# Side-chain changes in a nanobody against a Ciona UPAR/Ly6 domain protein

The starting design is a nanobody (VHH) modelled against a UPAR/Ly6 domain-containing protein from Ciona intestinalis, with its CDRs on and around a short helix. All structures and binding effects here are computed predictions, not measurements.

Target sequence: MYLNYFVRPPRRGLRCLVCYKARSHEECEATGTIKRCLRNEQQCATDIRTLNWGRKEITKYCKQEAACLNERKQNPVDCRNNGPNKLCRCCCGSDLCNMDATLCTGSI

Starting nanobody: QVQLQESGGGLVQPGGSLRLSCAASGSVSSIFRMGWYRQPPGKQREWVATILSSGSIFYADSVKGRFAISRDNAKNTVYLQMNDLKPEDTAVYYCNAETYRGSSWGQGTQVTVSS

A model of the two together, with the target as the first chain:
Amino acid sequence: MYLNYFVRPPRRGLRCLVCYKARSHEECEATGTIKRCLRNEQQCATDIRTLNWGRKEITKYCKQEAACLNERKQNPVDCRNNGPNKLCRCCCGSDLCNMDATLCTGSI
Amino acid sequence: QVQLQESGGGLVQPGGSLRLSCAASGSVSSIFRMGWYRQPPGKQREWVATILSSGSIFYADSVKGRFAISRDNAKNTVYLQMNDLKPEDTAVYYCNAETYRGSSWGQGTQVTVSS
């Protein structure tokens, strides 16, 4: 059983990077806030929207596991190379895991 | 945990320069970013500059071109070179380190730009 998606929360609540509409993962890392999530928020999220001219808007936050599971069903439609306004929504379950820019590369 | 020791603040005339230092000790290998914040009199603390463990550097618009952040990995020390100082740069400057276990902050060092 691979545990990255369903990893048990840490004893003191999961921590995630939080940023809103950053232009890059590095900008989000440099200026974002580290938040200890609520107990019902067991996932870190990364949303990547590709805009006109290839510009990106990256938002990271704490998320409930149920929302992550529901949104995973939307990625085949919303996160595809040939769609306008591409939106990829990714979740992970380990401490500070959404600091990893490779977890949401626009194709999962 | 990480302890931060700041130095280099003082009184300087407009157009002058200062170099702030922030020495980190303790669990320094867990630091993924270091940076500088400042709190002007009567205002909220505001971000100034960040250096990531990767070496990438970011500045607030108000200081870009005048301030330079740098790091000496051998000494676990981050510097803020402040040039062309203006009265609006007057503030208490705080060093910050972010680790996987939480934030650490220095005690602050006063920078006063006044004729």

Numbering is sequential along each chain, not by an antibody scheme. The binder's Arg33, Trp47, Thr50, Leu52, Ser56 and Phe58 meet the target's helical stretch from Glu26 to Thr31. Binder Phe32 and Tyr100 reach a neighboring patch formed by target Arg15, Ile34, Leu96 and Met99. Each candidate is built from and compared with the reference, the best design so far.

## R33K and T99N

In CDR1, Arg33 hydrogen-bonds to the backbone of target Glu29, Ala30 and Gly32, while Thr99 in CDR3 has no steady contact. Predicted binding is stronger, and this candidate becomes the reference. Lys33 keeps those bonds, Asn99 grazes target Ile34, and binder Glu98 gains hydrogen bonds to target Thr33 and the Ile34 backbone. These may contribute, but neither change is tested alone here.

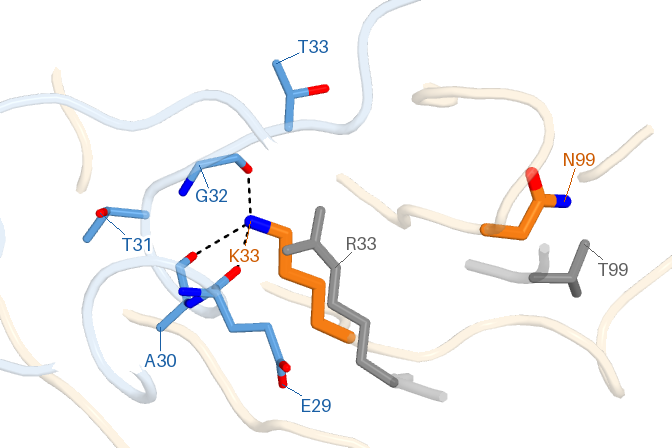
R33K and T99N beside target Glu29 to Thr33, with old side chains gray, new ones orange and target residues blue. The close-ups each come from a single predicted structure, whose polar contacts are dashed; the discussion ignores those that don't recur across predictions.

## L52S

Leu52 in CDR2 rests against target Glu26, Glu29 and Ala30. Serine is strongly disfavored by the calculation, which yields no reliable pose. A small polar side chain probably cannot replace leucine's nonpolar cover over the helix.

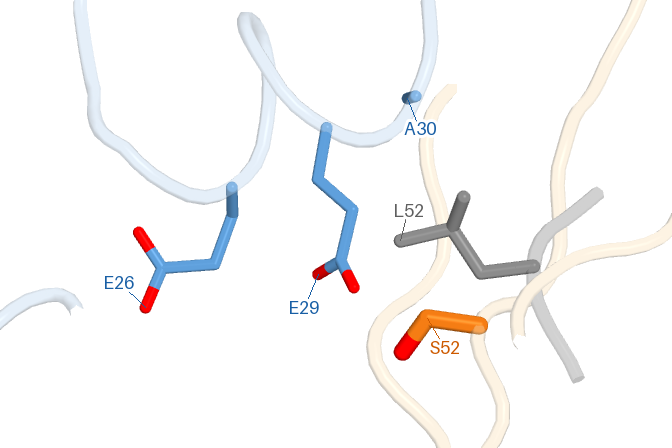
L52S with target Glu26, Glu29 and Ala30.

## F32Y and E98A

Phe32 in CDR1 contacts target Ile34 and Met99, and Glu98 in CDR3 bonds to target Thr33 and Ile34. Predicted affinity rises, so both changes are kept. Tyr32 lies against Glu29 and Ile34. Ala98 makes no steady contact, and binder Ser103 loses a hydrogen bond to Thr33. The bonds from Glu98 thus seem dispensable, and removing a negative charge may help near an acidic helix.

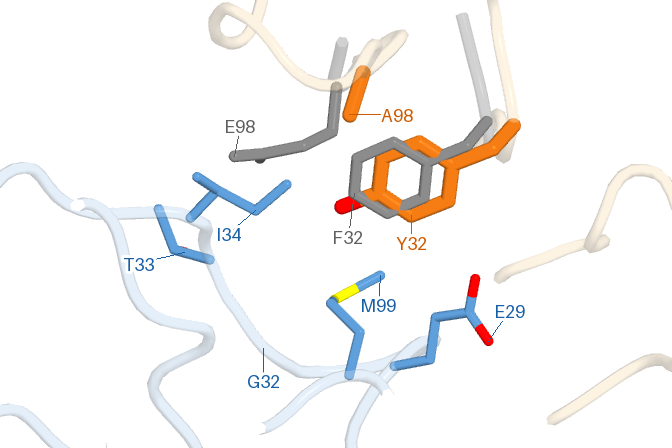
F32Y and E98A with target Glu29, Gly32, Thr33, Ile34 and Met99.

## S54D and Y100P

Ser54 in CDR2 only brushes target Glu26. Tyr100 in CDR3 makes a backbone hydrogen bond to target Arg15 and contacts Ile34, Leu96 and Met99. The candidate scores far below the reference and cannot be placed with confidence. Aspartate may repel Glu26, while proline restricts the backbone and lacks an amide hydrogen.

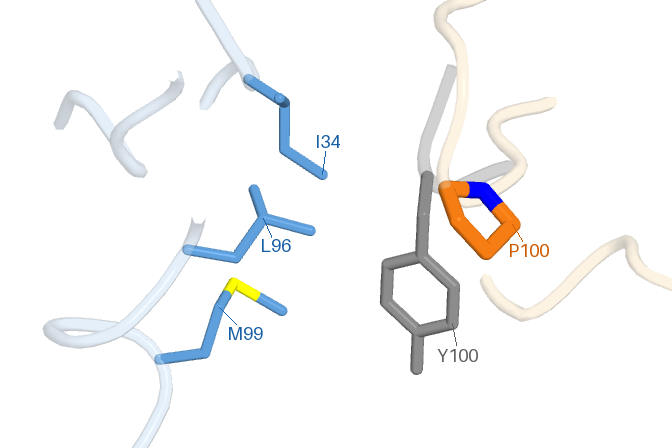
Y100P laid onto the earlier pose, with target Ile34, Leu96 and Met99.

## Y32F, K33R and Y100I

Tyr32 touches target Glu29 and Ile34, Lys33 bonds to the backbone at the helix end, and Tyr100 covers the Ile34 patch. Predicted binding is much weaker, with no dependable pose. Phe32 and Arg33 were both accommodated in the starting design, so the combination may be responsible.

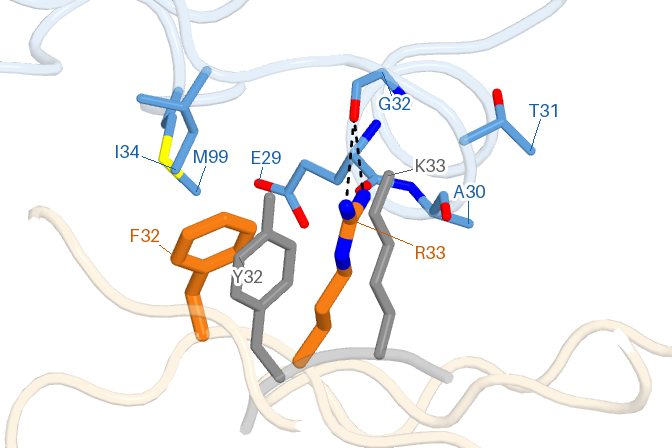
K33R and Y32F with target Glu29 to Gly32, Ile34 and Met99.

## T50W, F58E and R101F

In CDR2, Thr50 touches target Ala30 and bonds to its backbone, and Phe58 lies over Glu26, Glu27 and Ala30. Arg101 in CDR3 skims target Arg15. The changes are predicted to destabilize the complex greatly, and no convincing pose emerges. Tryptophan may crowd Ala30, and Glu58 would face two like charges.

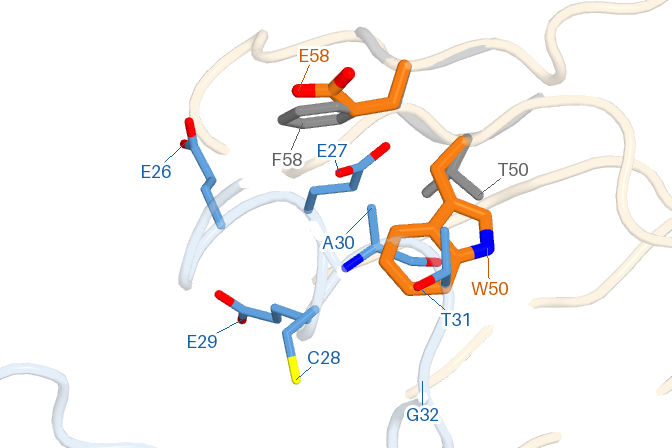
T50W and F58E laid onto the earlier pose, with target Glu26 to Gly32.

## L52I, N99W and Y100F

Leu52 covers the target helix, Asn99 grazes target Ile34, and Tyr100 spans Arg15 and the nonpolar patch. Predicted affinity falls sharply, leaving the placement uncertain. Tryptophan's bulk or isoleucine's different branching could disturb the fit, though the three effects cannot be separated.

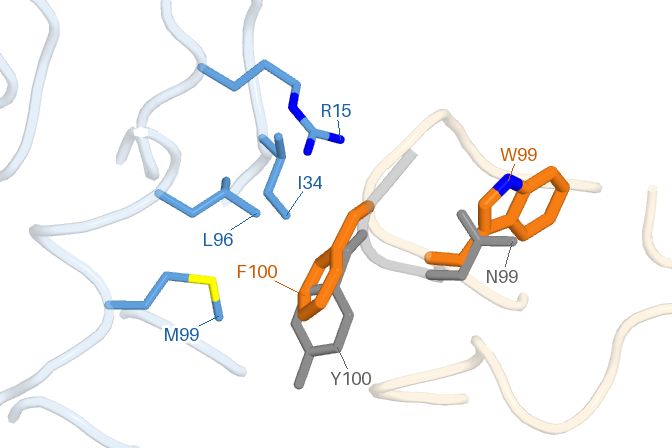
Y100F and N99W with target Arg15, Ile34, Leu96 and Met99.

## Y32V

Tyr32 lies between target Glu29 and Ile34. Valine scores far below the reference and gives no trustworthy pose. It is probably too short to fill the space an aromatic ring occupies.

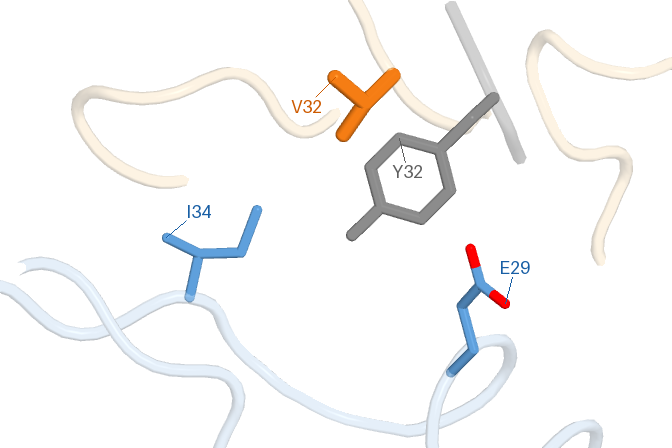
Y32V with target Glu29 and Ile34.

## F58K and R101D

Phe58 contacts target Glu26, Glu27 and Ala30, and Arg101 lightly touches target Arg15. The pair is disfavored by the calculation. Lys58 retains Glu26 and Ala30, and Asp101 forms a salt bridge with target Arg36, but binder Leu52 loses contact with Glu26 and Ala30. That lost packing may outweigh the new charge pair.

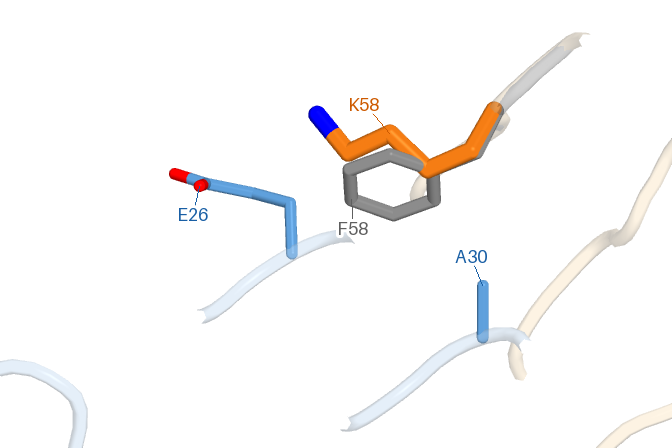
F58K with target Glu26 and Ala30, the old binder laid onto the new pose.

## Y100I, R101Y and G102E

In CDR3, Tyr100 engages target Arg15, Ile34, Leu96 and Met99, Arg101 skims Arg15, and Gly102 has no steady partner. The changes are predicted to stabilize the complex, and all three enter the reference. Ile100 keeps the backbone bond and the Ile34 and Leu96 contacts, though not Met99. Tyr101 still only skims Arg15, and Glu102 makes no lasting contact. Removing a positive charge near Arg15 may help, but the contacts do not account for the gain.

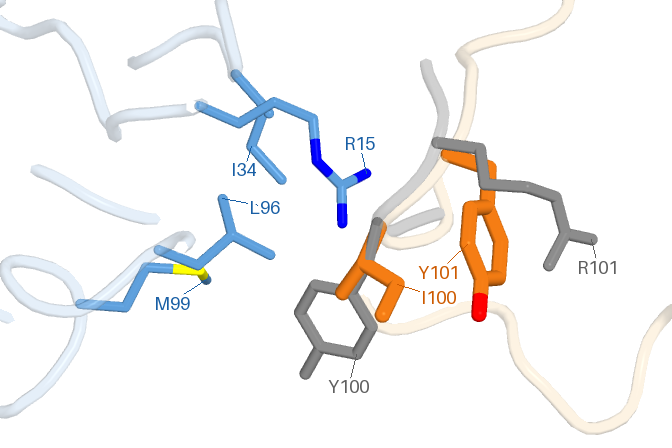
Y100I and R101Y with target Arg15, Ile34, Leu96 and Met99.

## Y32R, S54G and Y101G

Tyr32 now contacts target Glu29, Ile34 and Met99, while Ser54 and Tyr101 brush target Glu26 and Arg15, respectively. Predicted binding is far weaker. Arg32 forms a salt bridge with Glu29, Gly54 loses its contact, and Gly101 still grazes Arg15. Binder Leu52 loses Glu29, and Ile100 loses both Ile34 and its bond to Arg15. The salt bridge apparently cannot compensate, and the glycines may loosen the loops.

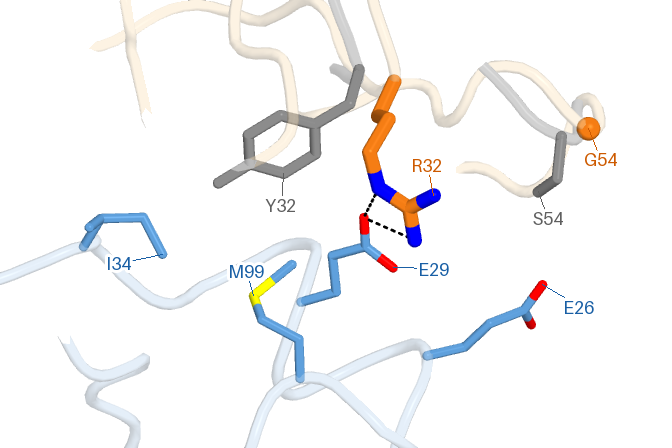
Y32R and S54G with target Glu26, Glu29, Ile34 and Met99.

## K33Y and F58Q

Lys33 bonds to the backbone of target Glu29, Ala30 and Gly32, and Phe58 rests on the helix. Predicted affinity falls steeply, and the model finds no reliable arrangement. Tyrosine is unlikely to reproduce lysine's bonds, and glutamine offers less nonpolar surface than phenylalanine.

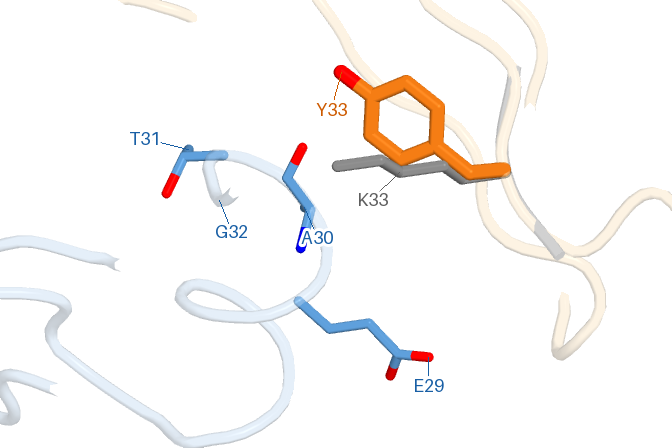
K33Y laid onto the earlier pose, with target Glu29 to Gly32.

## K33R

Lys33 touches target Ala30 and bonds to the backbone around it. With arginine restored as the only change, the candidate scores below the reference. Arg33 makes the same contacts, so these do not explain the difference. Lysine's compact charged tip may fit the helix end better.

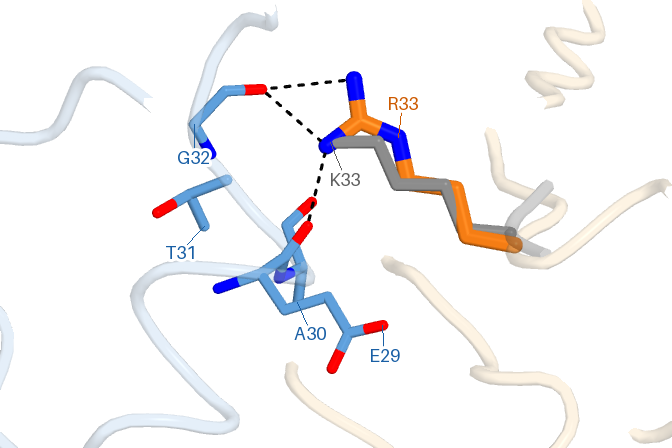
K33R with target Glu29 to Gly32.

## L52D and I100V

Leu52 covers target Glu26, Glu29 and Ala30, and Ile100 meets Arg15, Ile34 and Leu96. The calculation strongly disfavors this candidate and cannot place it reliably. Aspartate would put a negative charge between two glutamates, a likelier cause than valine's smaller size, although neither is isolated.

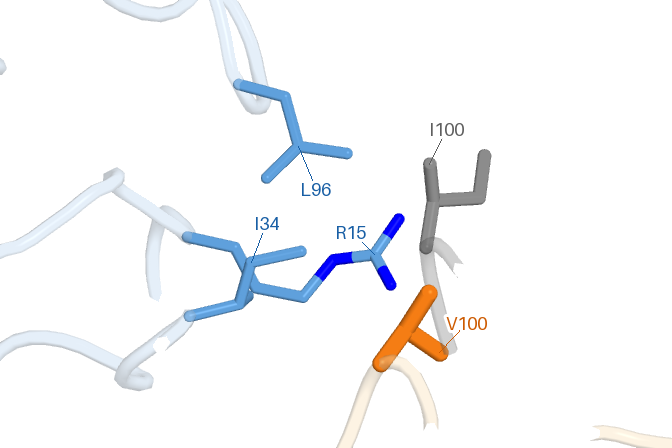
I100V with target Arg15, Ile34 and Leu96.

## F58V

Phe58 lies across target Glu26, Glu27 and Ala30. Predicted binding is stronger with valine, which is carried forward. Val58 retains both glutamate contacts but not Ala30, and binder Ser56 loses its hydrogen bond to Glu26. These losses do not explain the gain, though a compact nonpolar side chain may sit more easily against the helix.

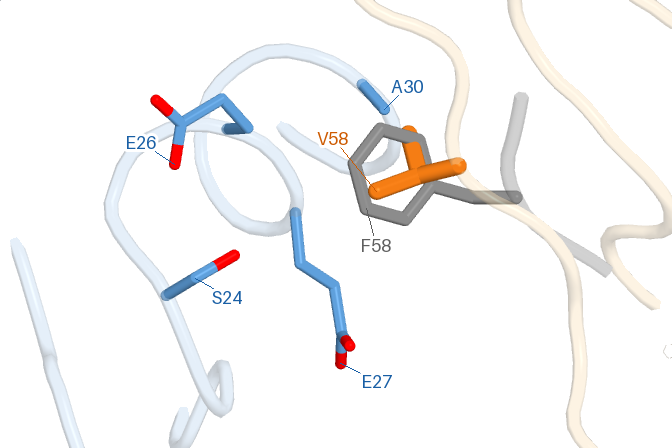
F58V with target Ser24, Glu26, Glu27 and Ala30.

## T50N and V58M

Thr50 touches target Ala30, and Val58 contacts Glu26 and Glu27. The pair is predicted to destabilize the complex severely, with no credible pose. Both changes replace short, beta-branched side chains with longer ones, which may spoil a close fit.

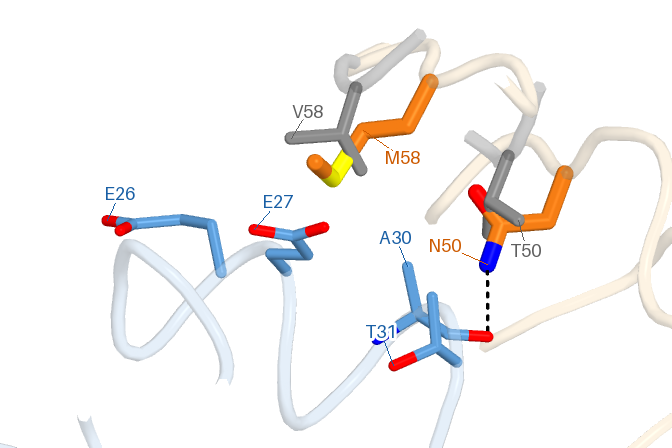
V58M and T50N with target Glu26, Glu27, Ala30 and Thr31.

## The resulting design and what the predictions favor

The best design is the F58V candidate, which carries F32Y, R33K, F58V, E98A, T99N, Y100I, R101Y and G102E. It scores far above the start, and its modelled interface is moderately confident.

Final nanobody: QVQLQESGGGLVQPGGSLRLSCAASGSVSSIYKMGWYRQPPGKQREWVATILSSGSIVYADSVKGRFAISRDNAKNTVYLQMNDLKPEDTAVYYCNAANIYESSWGQGTQVTVSS

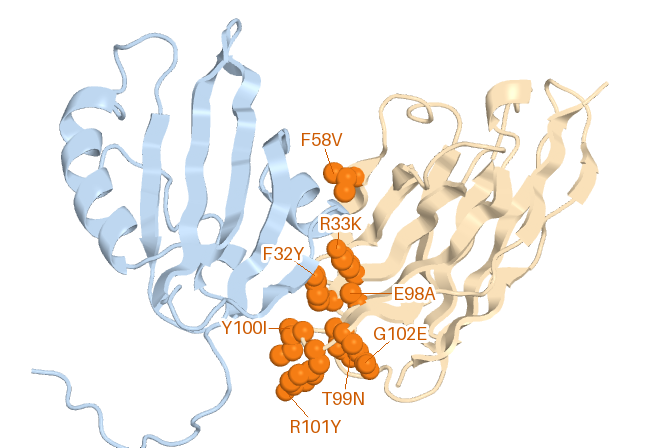
The final complex, with the target pale blue, the binder pale orange and side chains that differ from the start as orange spheres.

The predictions favor largely nonpolar cover for the target helix, despite its glutamates. On the binder, this means leucine at 52 and valine at 58, with Thr50 against target Ala30 and Trp47 against Thr31. Lysine is preferred to arginine at binder position 33, where it bonds to the backbone at the helix end. At the framework edge, binder Asp61 pairs with target Arg23, although binder Lys64 brings a like charge close by.

On the patch around target Ile34, the predictions favor an aromatic ring at binder position 32 and a sizeable hydrophobic residue at 100 whose backbone bonds to target Arg15. They argue against shrinking residues 32 or 52 and against trading packing for salt bridges. Acidic residues facing the helix, bulk at 50 and proline at 100 also appear best avoided, though that evidence comes only from combined changes.